# Side-chain changes in a nanobody against a DUF1330 protein

The target is a DUF1330 domain-containing protein from Pseudomonadota: MSEPYVVPEKEIFEQLMGMAKDHPVEMINLIKFNAQAKYEDGTVATGAEAYKTYSQNAAKFVEGVGGKVIWSGKPELTFIGPQDENWDLAFVVRYPNGQAFIDMVTNPEYIKVTKHRKAAVETSRLIRTKPAE

The starting binder is a nanobody (VHH): EVQLVESGGGLVQPGGSLTLSCAASGFFFSDEMMAWYRQAPGKKRELVAGIIMSSTTYYMDSVKGRFTISRDNAKNSVYLQMNSLRAEDTAVYYCATLFIADKQLKSVWGQGTLVTVSS

Backbone model:
Amino acid sequence: MSEPYVVPEKEIFEQLMGMAKDHPVEMINLIKFNAQAKYEDGTVATGAEAYKTYSQNAAKFVEGVGGKVIWSGKPELTFIGPQDENWDLAFVVRYPNGQAFIDMVTNPEYIKVTKHRKAAVETSRLIRTKPAE
Amino acid sequence: EVQLVESGGGLVQPGGSLTLSCAASGFFFSDEMMAWYRQAPGKKRELVAGIIMSSTTYYMDSVKGRFTISRDNAKNSVYLQMNSLRAEDTAVYYCATLFIADKQLKSVWGQGTLVTVSS
């Protein structure tokens, strides 16, 4: 069973805030959905449905800072790795610089829509990369 | 619970300076990220400056070199020194703390203090 990685730890969020902001970043996402979404208000949905709601509401914030999904795929097999690790969604979002990503995730209106992601996600990976030349 | 109270806003001429203060109360202060946001009429609220662990700082590009964030942990206070003010800096300024709890990024906000830059 995957560890429940849904949000960054405080120290990692703080480290991000101090990292270089003057180059593009490409954020690698791996997402595993809950079978049923875990809304605090009792709203009934699958994890996949809740993640779709999150994605639809979050899209304007990603686009609003110049972010773009540049690759996506449906995971089919973890060929090398823990054999009980199964992902439901994989994608990469490119941001024009590290500032853009910070501006998006700290936007109070974006923060309001993350309730859907919290409800949807069993575990995830979100990895900041500097694009290769 | 954390409560934040801003002060120091007012009317200032272009090129002038103001210092905003944010007094925090509650069970924690020294380990949390503290930030100043602003919201001009008809605009979205935007992150202006942040301070982490008393010395690591963040600034939006348009205020870099003009604004300075600082904190005094003994007084549970965060300050924003605003120099070389421009009409575009007119906004309600909010103090906030950002923290992670219950698998979500959370925030606590003050009520805001108005800064008007006008001749």

The site is largely helical. One stretch of the target presents Phe13, Glu14 and Met17, and another runs from Gln99 through Thr106, Pro108 and Ile111 to Lys118. Target loops add Val6, Val7, Pro8, Lys21 and Glu40, so the surface mixes hydrophobic patches with charges of both signs.

All structures and outcomes here are computed rather than measured, so read every effect on binding as a prediction. Numbering is sequential along each chain and follows no antibody convention. Each candidate is made from the best design so far, the reference, and compared with it.

## CDR2 at position 53

The first candidate carries Met53Asp. The starting nanobody cannot be placed reliably on the target, so we cannot say what its Met53 touches. Predicted binding is improved, and this candidate becomes the reference. Asp53 makes no persistent contact with the target, so its contacts do not explain the gain.

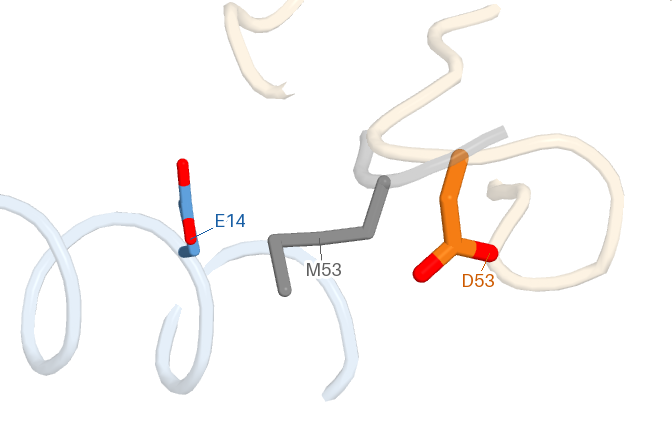
Met53Asp is shown with target Glu14, with the old side chain in gray, the new one in orange and the target in blue. Here and below, any dashes link polar atoms that lie close in one sampled model; the discussion ignores those that don't recur across predictions.

## CDR3 and the surface from Val7 to Lys118

Asp102Arg reverses a charge in CDR3. Binder Asp102 forms a salt bridge and a backbone hydrogen bond with target Lys118, while lying near the like charge of target Glu40. The candidate is predicted to bind far more weakly. It has no dependable pose, but the likely reading is that pairing with the lysine matters more than relieving repulsion from the glutamate.

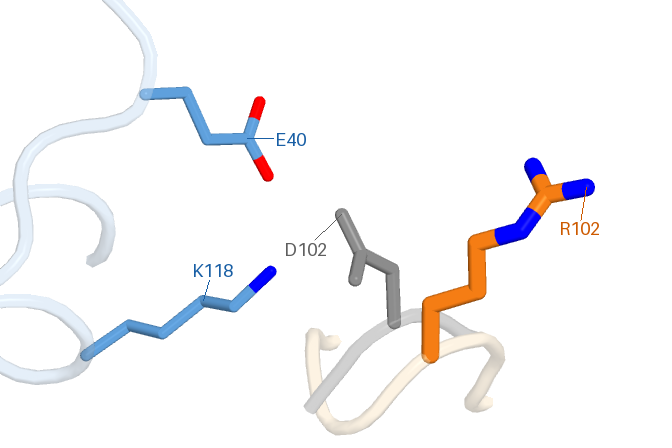
Asp102Arg is shown with target Glu40 and Lys118.

Asp102Glu keeps the negative charge that pairs with target Lys118 and adds a methylene. Predicted affinity is lower, and the binding geometry is uncertain. Charge alone seems insufficient: the longer arm may place the carboxylate less well between target Lys118 and Glu40.

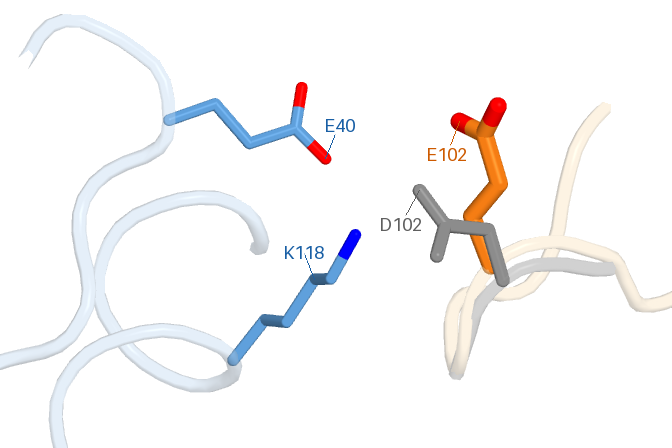
Asp102Glu appears beside target Glu40 and Lys118.

Further along the loop, Leu105Tyr puts an aromatic ring in place of a leucine that rests against target Phe13, Thr106 and Ile111. This candidate is inferior by the score. No reliable complex emerges, and I suspect the long, rigid phenol fits this patch less well than a branched aliphatic chain.

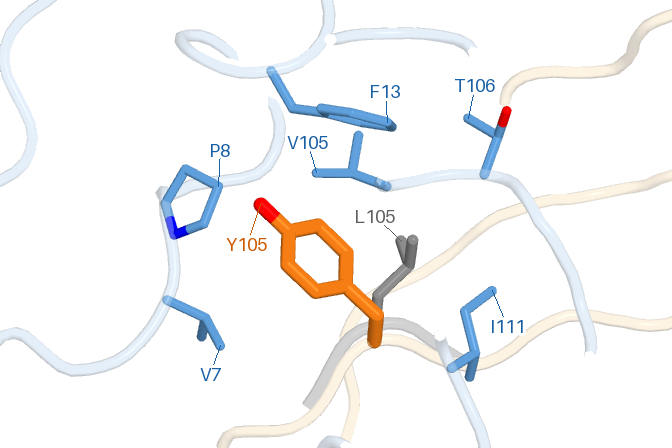
Leu105Tyr is shown among target residues including Phe13, Thr106 and Ile111.

Leu105Gln offers the same target residues, Phe13, Thr106 and Ile111, a polar side chain closer to leucine in size. Predicted binding is reduced. The new contacts cannot be assigned, but an amide is costly to bury against a mostly nonpolar surface. Together with the tyrosine result, this suggests that both shape and hydrophobicity count here.

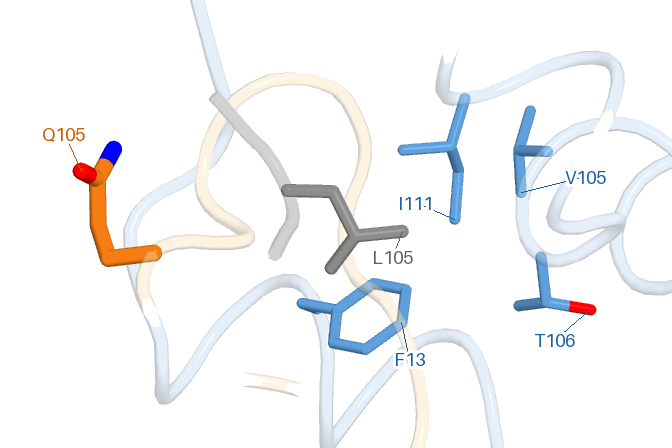
Leu105Gln is laid onto the reference pose, with target Phe13, Val105, Thr106 and Ile111.

Binder Lys103 lies against target Lys118, and Lys103Leu swaps it for an uncharged, branched side chain. The candidate is predicted to bind more weakly, and its placement is unresolved. Two lysines can touch through their methylenes while their charges point apart into solvent, an arrangement leucine may be unable to mimic.

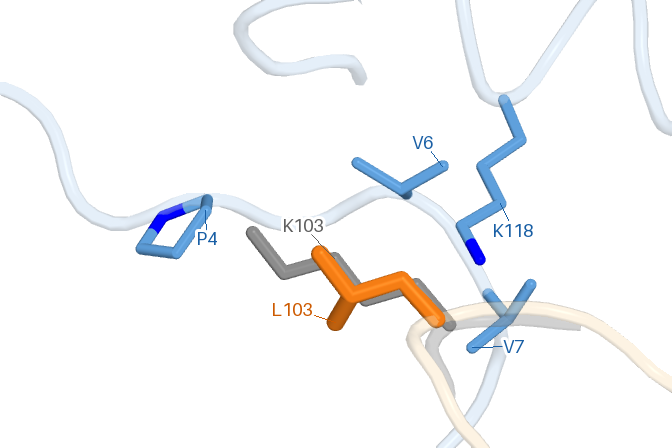
Lys103Leu is shown with target Pro4, Val6, Val7 and Lys118.

Ile100Tyr enlarges a binder residue that makes a hydrophobic contact with target Val7. Predicted affinity is much lower. Without a trustworthy pose the cause is an inference, but the ring may be too large for the space between CDR3 and the target's N-terminal loop.

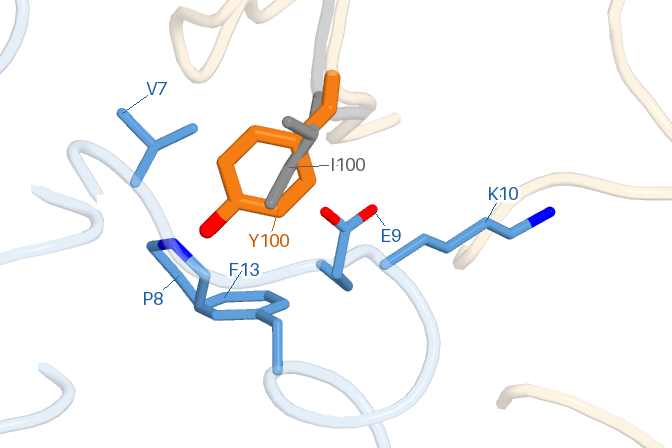
Ile100Tyr appears with target residues including Val7, Pro8 and Phe13.

Gln104Gly removes a binder side chain that leans on target Lys118. By the score this candidate is far inferior, and it settles into no clear binding mode. Glycine both gives up the packing and frees the backbone, and either effect could unsettle CDR3.

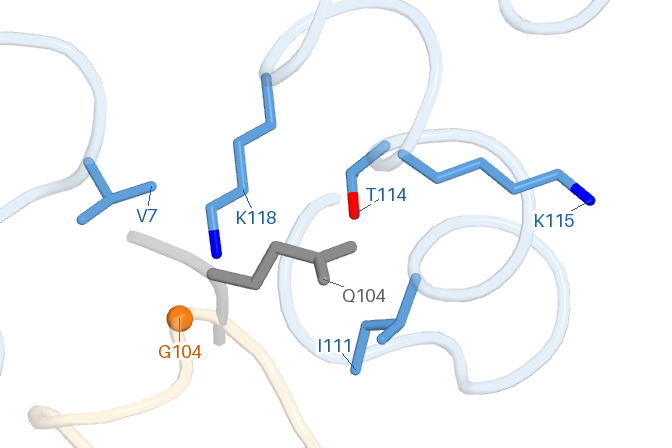
Gln104Gly is shown with target residues including Ile111, Thr114 and Lys118.

Asp102Ser puts a small, neutral hydroxyl side chain where the aspartate pairs with target Lys118 and approaches target Glu40. Predicted binding is reduced, with no well-defined complex to inspect. Arginine, glutamate and serine all fall short of aspartate, which suggests that the position needs a negative charge on a short arm.

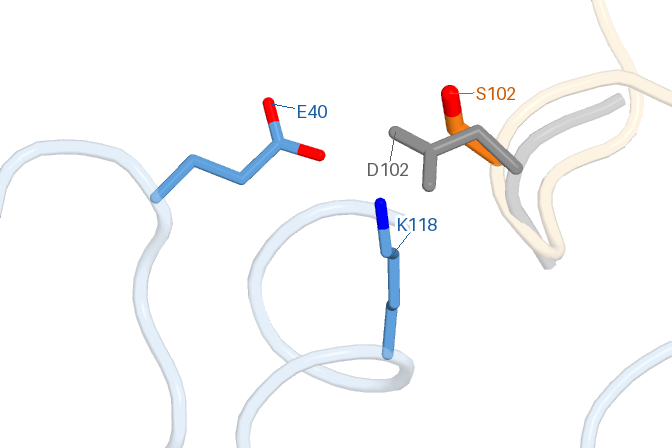
Asp102Ser is drawn with target Glu40 and Lys118.

Ile100Leu exchanges the isoleucine touching target Val7 for its isomer. The candidate is predicted to bind much more weakly. Its contacts are uncertain, but bulk cannot be the explanation this time. Leucine and tyrosine both lack isoleucine's branch at the beta carbon, which may be needed for the local fit or for the conformation of the loop.

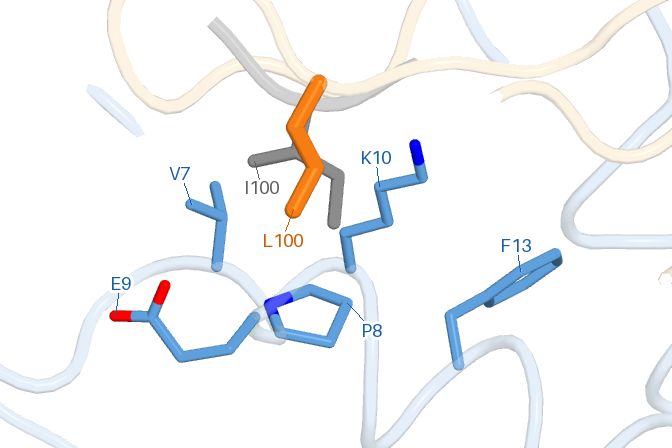
Ile100Leu is shown with target residues including Val7, Pro8 and Phe13.

Lys103Thr replaces the long chain lying against target Lys118 with a short, polar one. Predicted affinity is far lower, and the nanobody has no secure placement. Threonine probably lacks the reach to make the same contact, and it may also favor a different backbone conformation.

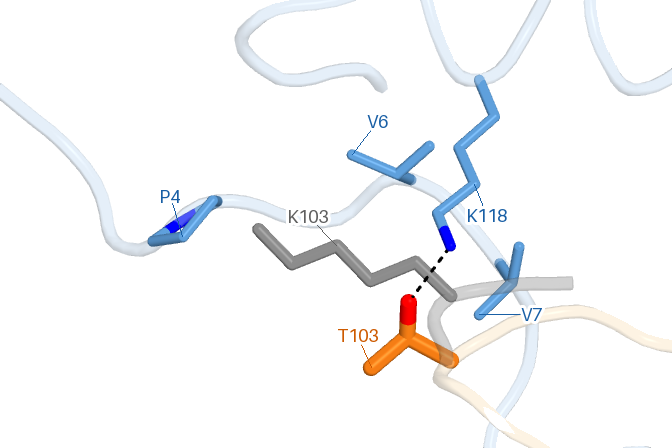
Lys103Thr appears with target Pro4, Val6, Val7 and Lys118.

Near the start of CDR3, Leu98Gln changes a residue that contacts target Phe13 and Thr106. Predicted binding is greatly reduced. There is no reliable structure to read, but as at binder position 105, a polar amide is probably a poor substitute for leucine beside the target's phenyl ring.

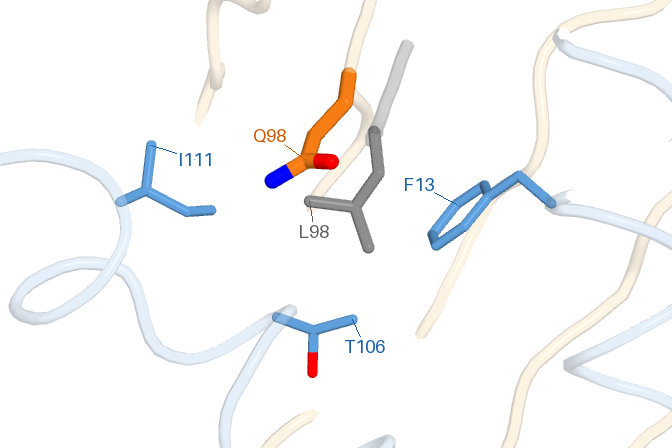
Leu98Gln is laid onto the reference pose, with target Phe13, Thr106 and Ile111.

Lys103Trp brings a broad indole to the position that touches target Lys118. The candidate is far inferior by the score, and its pose is undetermined. Since leucine, threonine and tryptophan all lose to lysine, a slender, flexible chain or the charge itself seems to matter. The reference still carries only Met53Asp.

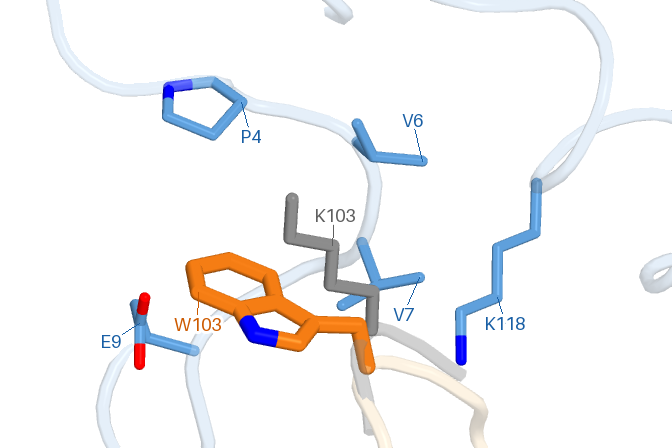
Lys103Trp is shown with target residues including Val6, Val7 and Lys118.

## CDR2 and the helix bearing Glu14

Ile52Phe introduces an aromatic ring where the binder's isoleucine sits against target Glu14. This candidate is predicted to bind far more tightly and becomes the reference, with Asp53 retained.

Phe52 keeps the contact with target Glu14 and also reaches Phe13 and Met17, which lie a helical turn apart. Binder Ser54 and Thr56 gain hydrogen bonds to target Glu14. In the framework, Leu47 now touches target Thr106, while binder Tyr37 loses its packing and a hydrogen bond with that threonine. The ring probably covers hydrophobic surface that isoleucine cannot reach, and the accompanying adjustments may add to the gain.

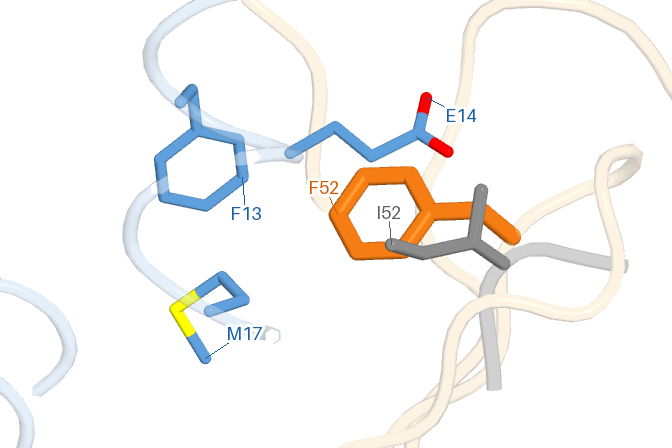
Ile52Phe is shown with target Phe13, Glu14 and Met17.

Phe52Glu trades that ring, with its contacts to target Phe13, Glu14 and Met17, for a carboxylate. Predicted affinity is much lower, so Phe52 stays.

Glu52 touches only target Glu14, bringing like charges together. Elsewhere, binder Leu47 moves from target Thr106 to Met17, binder Tyr58 picks up target Gly18, and binder Arg45 leaves target Pro108. Binder Tyr37 shifts its hydrogen bond from the backbone of target Thr106 to the side chain. Lost hydrophobic contact and added repulsion are the likely causes, consistent with phenylalanine also outranking isoleucine.

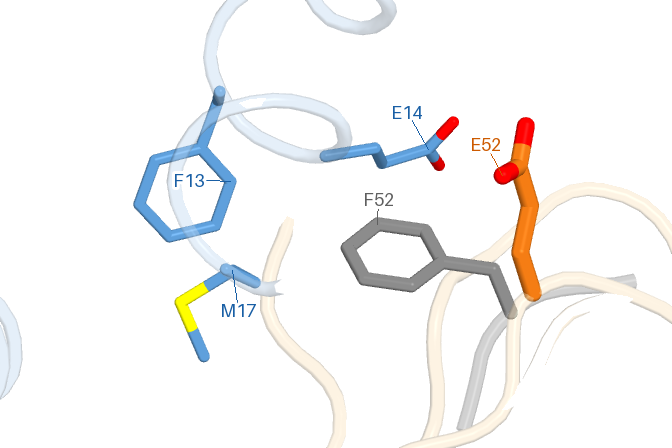
Phe52Glu appears with target Phe13, Glu14 and Met17.

## The base of CDR3 near Pro108

Ser107Ile places a branched hydrocarbon at a binder position where serine has no lasting contact with the target. Predicted binding is improved, and the change joins Phe52 and Asp53 in the reference. Ile107 nestles against target Pro108 and Ile111, while binder Arg45 loses its contact with that proline. The added nonpolar packing apparently outweighs the loss.

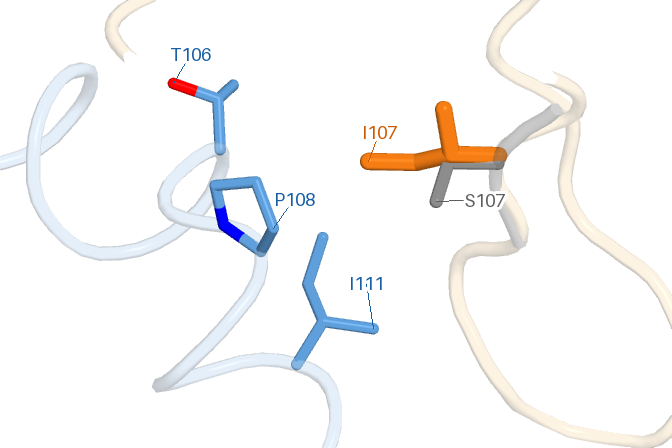
Ser107Ile is shown with target Thr106, Pro108 and Ile111.

Ile107Trp substitutes a much larger hydrophobic residue for the isoleucine against target Pro108 and Ile111. The candidate is predicted to bind far more weakly, and Ile107 is kept. The complex is no longer well defined. A plausible reading is that serine falls short of this patch, isoleucine fits it and tryptophan crowds it.

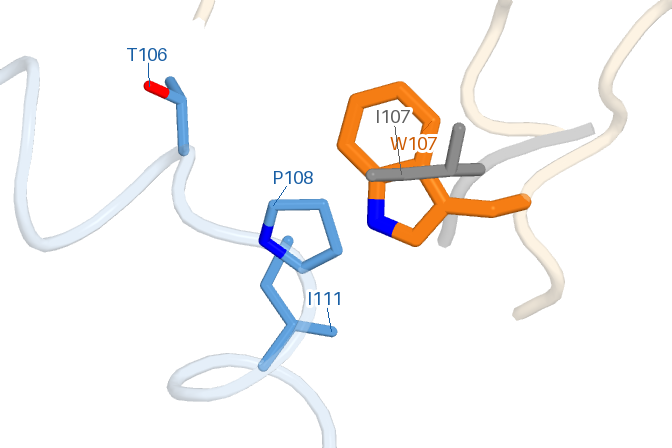
Ile107Trp is laid onto the reference pose, with target Thr106, Pro108 and Ile111.

## The whole interface

The best design of the series is Ile52Phe/Met53Asp/Ser107Ile: EVQLVESGGGLVQPGGSLTLSCAASGFFFSDEMMAWYRQAPGKKRELVAGIFDSSTTYYMDSVKGRFTISRDNAKNSVYLQMNSLRAEDTAVYYCATLFIADKQLKIVWGQGTLVTVSS

Its predicted affinity is far higher than that of the start, and its interface is modeled with confidence. Target Phe13 is a hub, touched by binder Met33, Phe52, Ile100 and Leu105, and so by every CDR. Binder residues 102 to 104 gather around target Lys118, with Gln104 also hydrogen bonding to target Thr114. Binder Tyr37, Ile107 and Trp109 meet target Pro108.

Binder Tyr58 and Asp61 both hydrogen bond to target Gln99, and Asp61 forms a salt bridge with target Lys21, which also lies near the like charge of binder Lys64. No candidate varies these positions, so their contributions are untested.

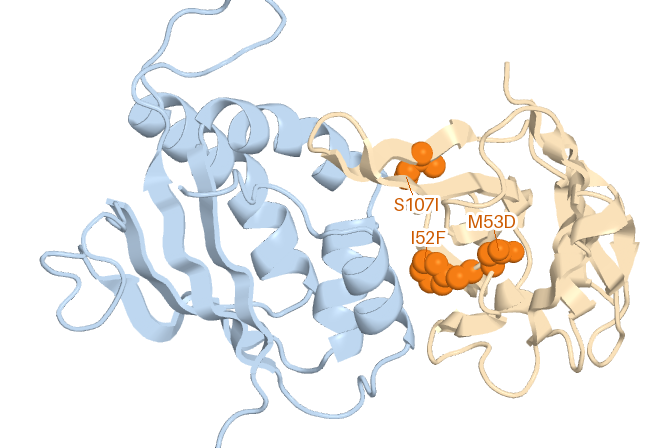
The whole final complex is shown with the target in pale blue, the binder in pale orange and the side chains of Ile52Phe/Met53Asp/Ser107Ile as orange spheres.

For this target, the predictions favor a binder with closely fitted hydrophobic side chains: phenylalanine at 52 across target Phe13 and Met17, isoleucine at 100 against target Val7, leucine at 105 against target Phe13 and Ile111, and isoleucine at 107 against target Pro108 and Ile111. Around target Lys118, they favor a short acid at 102, lysine at 103 and glutamine at 104. Binder Leu98 and Asp53 are also preferred over the alternatives compared, although neither is among the final contacts.

The predictions argue against polar or acidic replacements at binder positions 52, 98 and 105, large aromatic rings at 100, 103, 105 and 107, glycine at 104, and removing or reversing the charge at 102. Even the conservative Ile100Leu and Asp102Glu lower predicted affinity, so in CDR3 the shape of a side chain appears to matter along with its chemical class.